Substitutions in a minibinder against a GST N-terminal domain-containing protein

The target, a GST N-terminal domain-containing protein from a Gammaproteobacteria bacterium: MIGTLFRRSKITSTMTIQATQLSLYYSPYCPYCQRVLNALVEMGLNVDIKAGNASGMTLENTFFNRAAKKALKTGGGRTTVPCLRIERDGKTEWMYESLDIIAFLKQQLKRQ

The starting minibinder, 78 residues long: GLNRREKIIIAIVLLFIIRDNPNLSRSEVIKAAAEVLEENFGFSEEDVEEARESDEYRDLYRRYGRNLTNRDVDEILQ

Predicted starting complex, target first:
Amino acid sequence: MIGTLFRRSKITSTMTIQATQLSLYYSPYCPYCQRVLNALVEMGLNVDIKAGNASGMTLENTFFNRAAKKALKTGGGRTTVPCLRIERDGKTEWMYESLDIIAFLKQQLKRQ
Amino acid sequence: GLNRREKIIIAIVLLFIIRDNPNLSRSEVIKAAAEVLEENFGFSEEDVEEARESDEYRDLYRRYGRNLTNRDVDEILQ
């Protein structure tokens, strides 16, 4: 589920992904969401919950923001959190599972 | 019933709600926790009640109380 295959109709992206291409859907009370948020801090991102931003990454609070919850359901197919929306190569991907999200972020952002 | 990890997950949610909502009654806290937990984990209000009365909840409350932080969650769940 991580990444998208496009060469011969699968493409493994080799471009650096920017935080502005990412949106984290979360609930402030979900322990696994807290693990993702902690990982963002550990990677050196400036996590600003009040602004809904982590160094360019959008943070969408699905517990208090019904529009964010609806977008998560419509786009990703489930309202469970955490979920990372990834915009790359003209496509939108939805990654569930906190450990997958953390691994993806460490791989993509750490090299920057 | 619930296993130890499930009790700990529910206990963390309970402590965060209590921290952020000091005026809620016990039953209101339980209902709020169930709303958070049902969607992600399938835990019922009865499951939250069970966890609320567990040794795991009591130990976490004694250690952290209303001071539980996001970083503490990583330590608890490792």

The target site combines loop residues Ser27 to Cys30, Phe63 and Thr79 to Val81 with helical residues Pro31, Tyr32, Gln34, Arg35, Leu37, Asn38, Glu42 and Lys69. All structures, and all effects on binding, are computed rather than measured.

Each variant alters the best design so far. Initially that is the starting binder, which cannot be placed reliably on the target, so its contacts are unknown.

What does p.Val13Tyr do in the binder's first helix?

Prediction: It weakens modelled binding and is dropped. The larger, aromatic side chain yields no dependable pose to explain why.

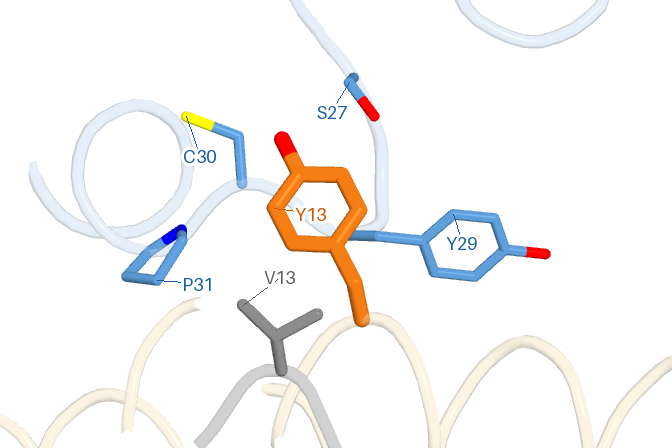
Binder p.Val13Tyr, old side chain gray and new orange, with target Ser27, Tyr29, Cys30 and Pro31 in blue. Throughout, dashed lines are the polar contacts of just the one model drawn; the text follows the consensus of the predictions, so the two can differ.

How does p.Arg5Leu + p.Ile9Val + p.Asn70Gln fare, spanning helices 1 and 5?

Prediction: The variant ranks worse. Its placement is uncertain, and no single substitution can be blamed.

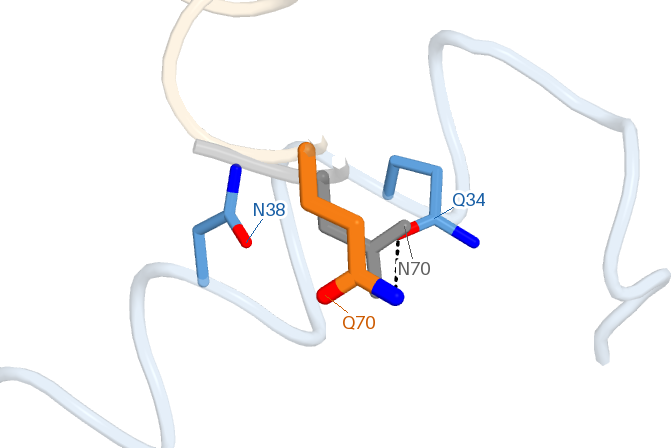
Binder p.Asn70Gln with target Gln34 and Asn38.

What if p.Arg5Tyr trades a positive charge in helix 1 for an aromatic ring?

Prediction: Computed binding is about the same, still without a reliable pose. Arginine stays.

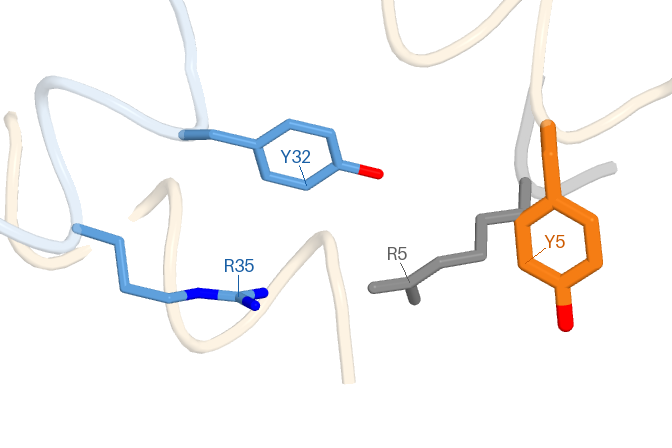
Binder p.Arg5Tyr with target Tyr32 and Arg35.

What follows from p.Glu39Trp, which replaces an acid in helix 2?

Prediction: It is predicted to be neutral and is not kept. The tryptophan rests against target Lys69 and Thr79, but these contacts bring no evident advantage.

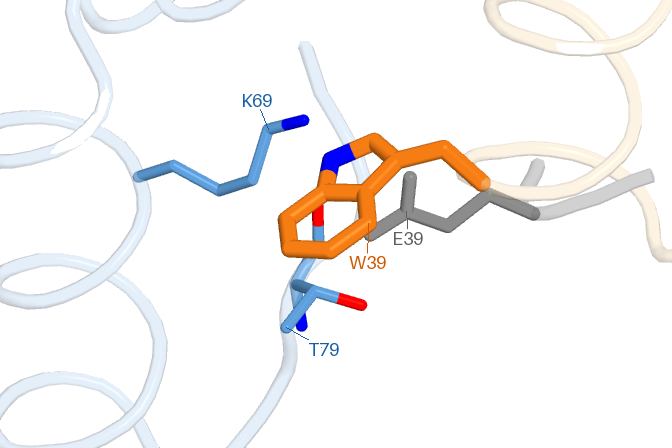
Binder p.Glu39Trp with target Lys69 and Thr79.

What about p.Arg5Lys + p.Asn40Ala + p.Val73His, in helices 1, 2 and 5?

Prediction: The modelled interaction gets weaker. There are no trustworthy contacts to account for it.

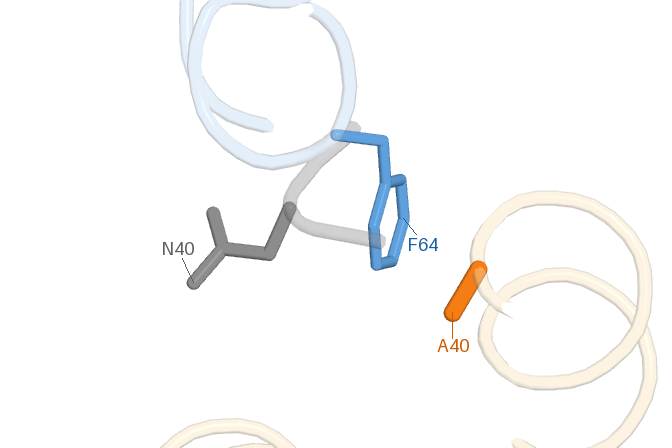
Binder p.Asn40Ala with target Phe64, the old binder laid onto the new pose.

How does p.Phe16Tyr + p.Asn70Asp + p.Val73Asp compare, adding a hydroxyl to helix 1 and two acids to helix 5?

Prediction: It ranks worse, with its pose unresolved. Acids a turn apart may repel each other, though their effect is not isolated.

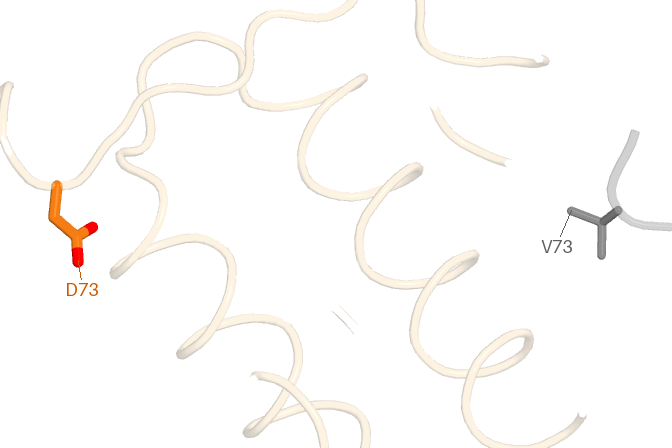
Binder p.Val73Asp, the old binder laid onto the new pose, with no target residue close enough to draw.

What happens when p.Phe16Trp enlarges that helix 1 ring?

Prediction: Predicted binding is weaker. The binder still has no settled position, leaving the cause open.

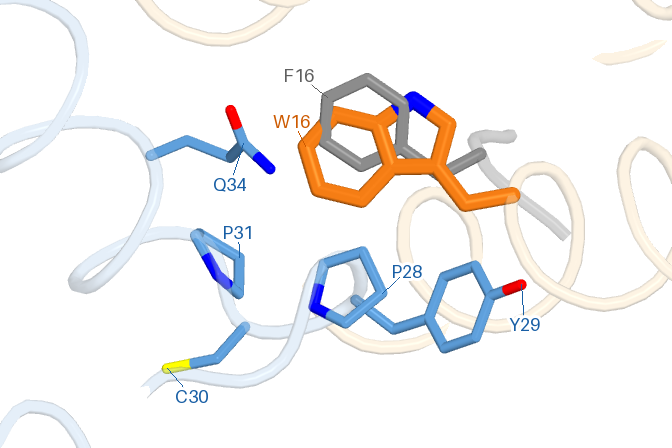
Binder p.Phe16Trp with target Pro28, Tyr29, Cys30, Pro31 and Gln34.

What does reversing a helix 1 charge with p.Asp20Arg do?

Prediction: It is predicted to be deleterious. Without a dependable pose, the loss cannot be traced to any target residue.

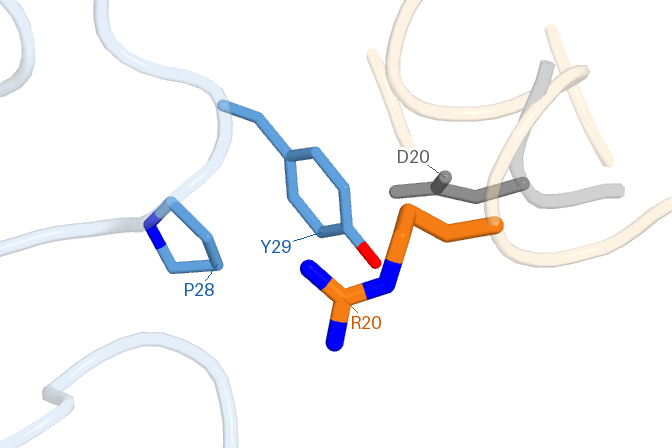
Binder p.Asp20Arg with target Pro28 and Tyr29.

How does p.Arg5Leu behave alone?

Prediction: It ranks about the same and is set aside. The leucine only grazes target Tyr32. The earlier loss involving this substitution therefore probably arose from its companions or from the combination.

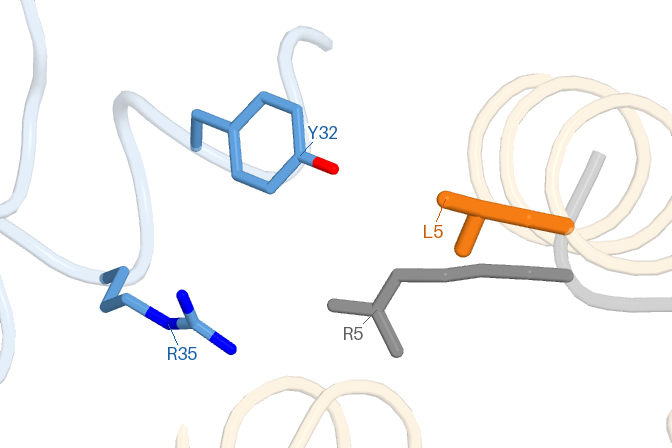
Binder p.Arg5Leu with target Tyr32 and Arg35.

What if p.Asn70Leu makes a polar position in helix 5 hydrophobic?

Prediction: The modelled interaction gets weaker, and the placement is too uncertain to supply a reason.

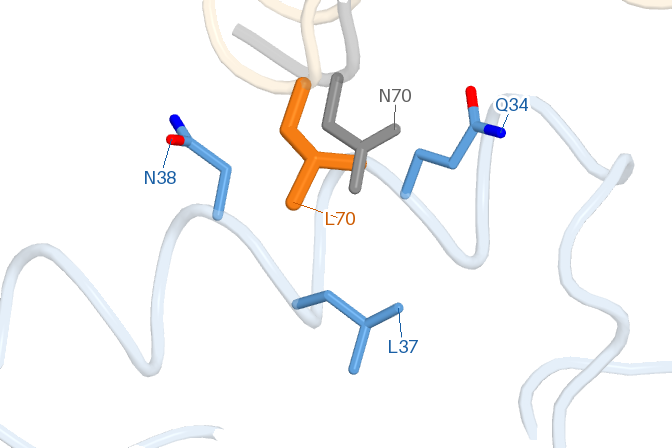
Binder p.Asn70Leu with target Gln34, Leu37 and Asn38.

What comes of p.Phe16Leu, exchanging the helix 1 ring for a branched aliphatic side chain?

Prediction: Predicted binding is far stronger, and this becomes the best design so far. The binder now has a credible pose, with its Leu16 against target Tyr29 and Gln34. Since tryptophan ranks worse than phenylalanine, as does the combination containing tyrosine, aromatic rings may be too bulky to let this helix settle.

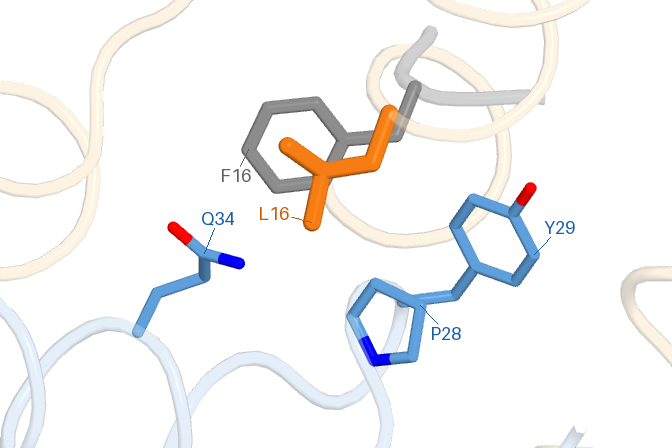
Binder p.Phe16Leu with target Pro28, Tyr29 and Gln34.

In helix 1, binder Val13 now touches target Pro31, while binder Ile17 and Asp20 meet target Tyr29. What does p.Val13Asn + p.Ile17Phe + p.Asp20Asn do?

Prediction: The variant ranks far worse and loses the reliable pose. Changing three neighbours on one helix face probably disrupts the fit around those target rings, although their separate roles are unknown.

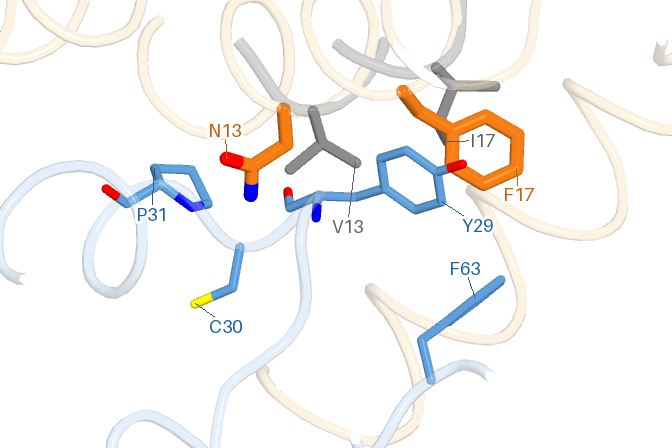
Binder p.Val13Asn + p.Ile17Phe with target Tyr29, Cys30, Pro31 and Phe63, the variant laid onto the earlier design's pose.

Binder Asn70 lies against target Gln34 and Asn38. What is the effect of p.Asn70Ser?

Prediction: It is predicted to strengthen binding and is carried forward. Serine touches the same residues, so the contacts alone do not explain the gain. A small polar group may fit these amides more easily, consistent with the earlier losses of variants carrying leucine, glutamine or aspartate here.

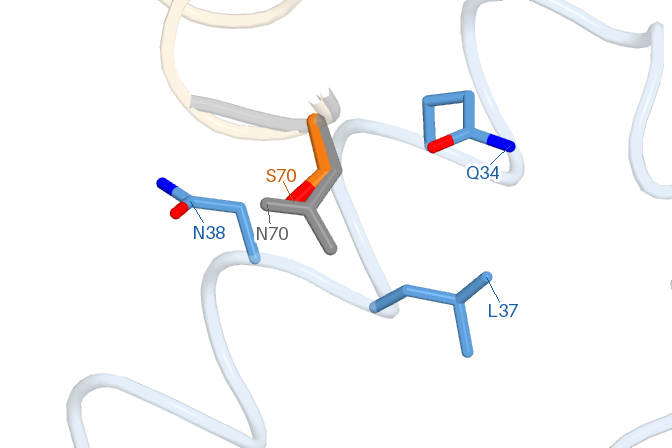
Binder p.Asn70Ser with target Gln34, Leu37 and Asn38.

Binder Asp20 leans on target Tyr29. How does p.Asp20Pro fare?

Prediction: It is predicted to weaken binding. Proline scarcely reaches that tyrosine and, lacking a backbone amide hydrogen, may disturb helix 1. A new hydrogen bond from binder Ser70 to target Gln34 apparently does not compensate.

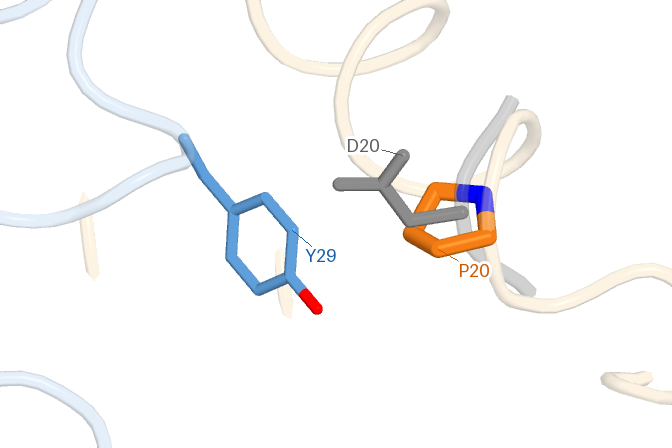
Binder p.Asp20Pro with target Tyr29.

What if p.Asp20Glu lengthens the acid beside target Tyr29?

Prediction: It ranks worse, so aspartate stays. Glutamate maintains the tyrosine contact, and binder Asn40 gains one with target Thr80, so the contacts leave the loss unexplained. The longer side chain may cost more to hold in place.

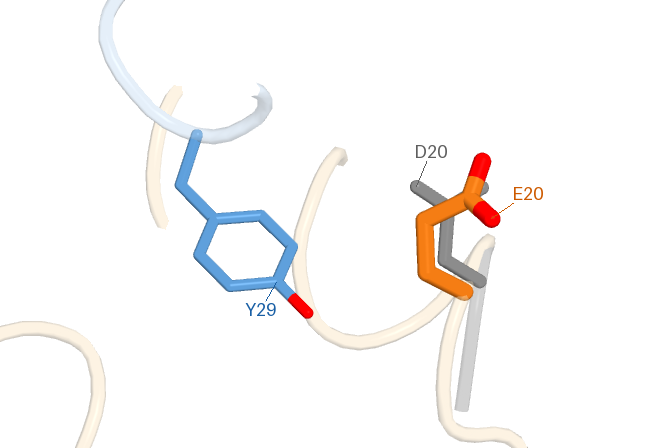
Binder p.Asp20Glu with target Tyr29.

Binder Ile9 brushes target Pro31 and Tyr32, binder Val13 sits on that proline, and binder loop residue Phe43 makes no lasting target contact. What does p.Ile9Leu + p.Val13Thr + p.Phe43Leu do?

Prediction: The modelled interaction gets stronger, and all three are kept. Binder Leu9 packs more fully against target Pro31 and Tyr32. Binder Thr13 rests on target Tyr29 and hydrogen-bonds to its backbone, while binder Leu43 still has no steady target partner. Leucine's different branching and threonine's hydroxyl on a valine-sized frame could both help, but no substitution is tested alone.

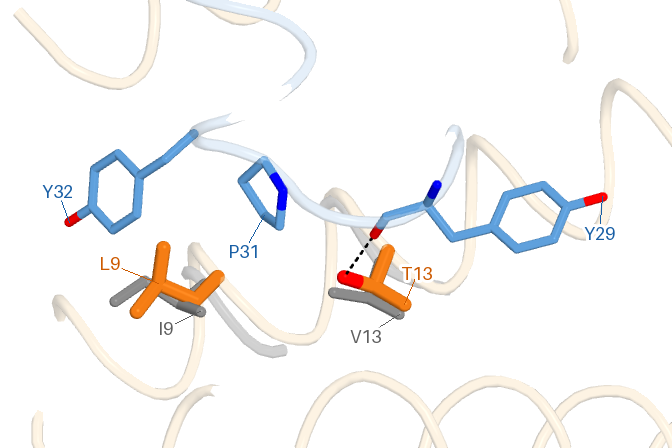
Binder p.Ile9Leu + p.Val13Thr with target Tyr29, Pro31 and Tyr32.

Binder Phe41, in helix 2, covers target Cys30, Pro31 and Tyr32. What does adding a hydroxyl through p.Phe41Tyr change?

Prediction: It is predicted to be neutral, and phenylalanine stays. Tyrosine retains target Pro31 and Tyr32 but not Cys30, and the backbone of binder Leu77 loses its hydrogen bond to target Arg35. The shared ring probably supplies the packing that matters.

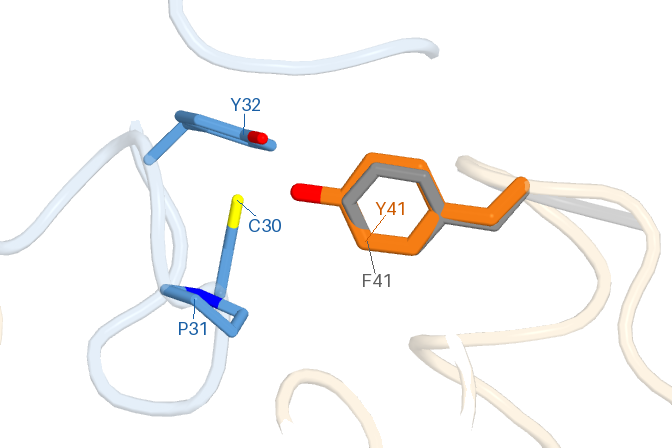
Binder p.Phe41Tyr with target Cys30, Pro31 and Tyr32.

The best design overall carries p.Ile9Leu + p.Val13Thr + p.Phe16Leu + p.Phe43Leu + p.Asn70Ser. It ranks far better than the start and has a confidently modelled interface.

Its sequence: GLNRREKILIAITLLLIIRDNPNLSRSEVIKAAAEVLEENFGLSEEDVEEARESDEYRDLYRRYGRNLTSRDVDEILQ

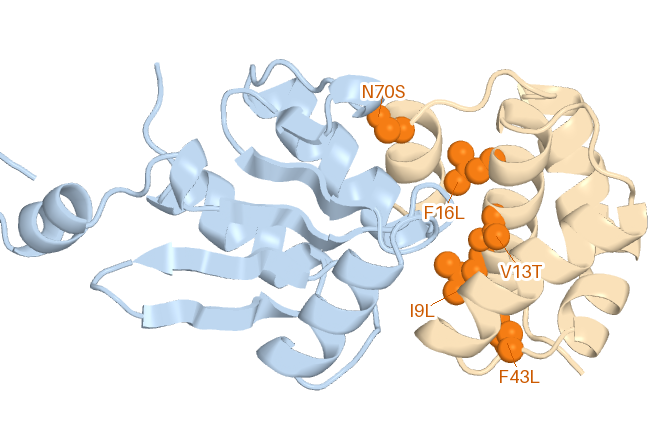
The final complex, target pale blue and binder pale orange, with side chains that differ from the start as orange spheres.

What does this target want from a binder?

The predictions favor moderately sized side chains around target Tyr29, Pro31 and Tyr32. The clearest preference is leucine over an aromatic ring at binder position 16. Binder Leu9 and the hydrogen-bonding Thr13 are supported only as part of a group. Binder Ile12, Ile17, Asp20, Val36 and an aromatic residue at 41 complete the packing, with binder Arg5 and Asn21 hydrogen-bonding to the two tyrosines.

At the polar edge, the predictions favor a small serine at binder position 70, beside target Gln34 and Asn38. Binder Val73 and Leu77 reach target Pro31, binder Asn40 hydrogen-bonds to the backbone of target Val81, and binder Asp74 and Glu39 form salt bridges with target Arg35 and Lys69, respectively. Not every contact need be essential: single substitutions at binder positions 5 and 39 are predicted to be neutral in the starting design.

On the binder, the predictions argue against tyrosine at 13, tryptophan at 16, leucine at 70, and replacing Asp20 with arginine, proline or even glutamate.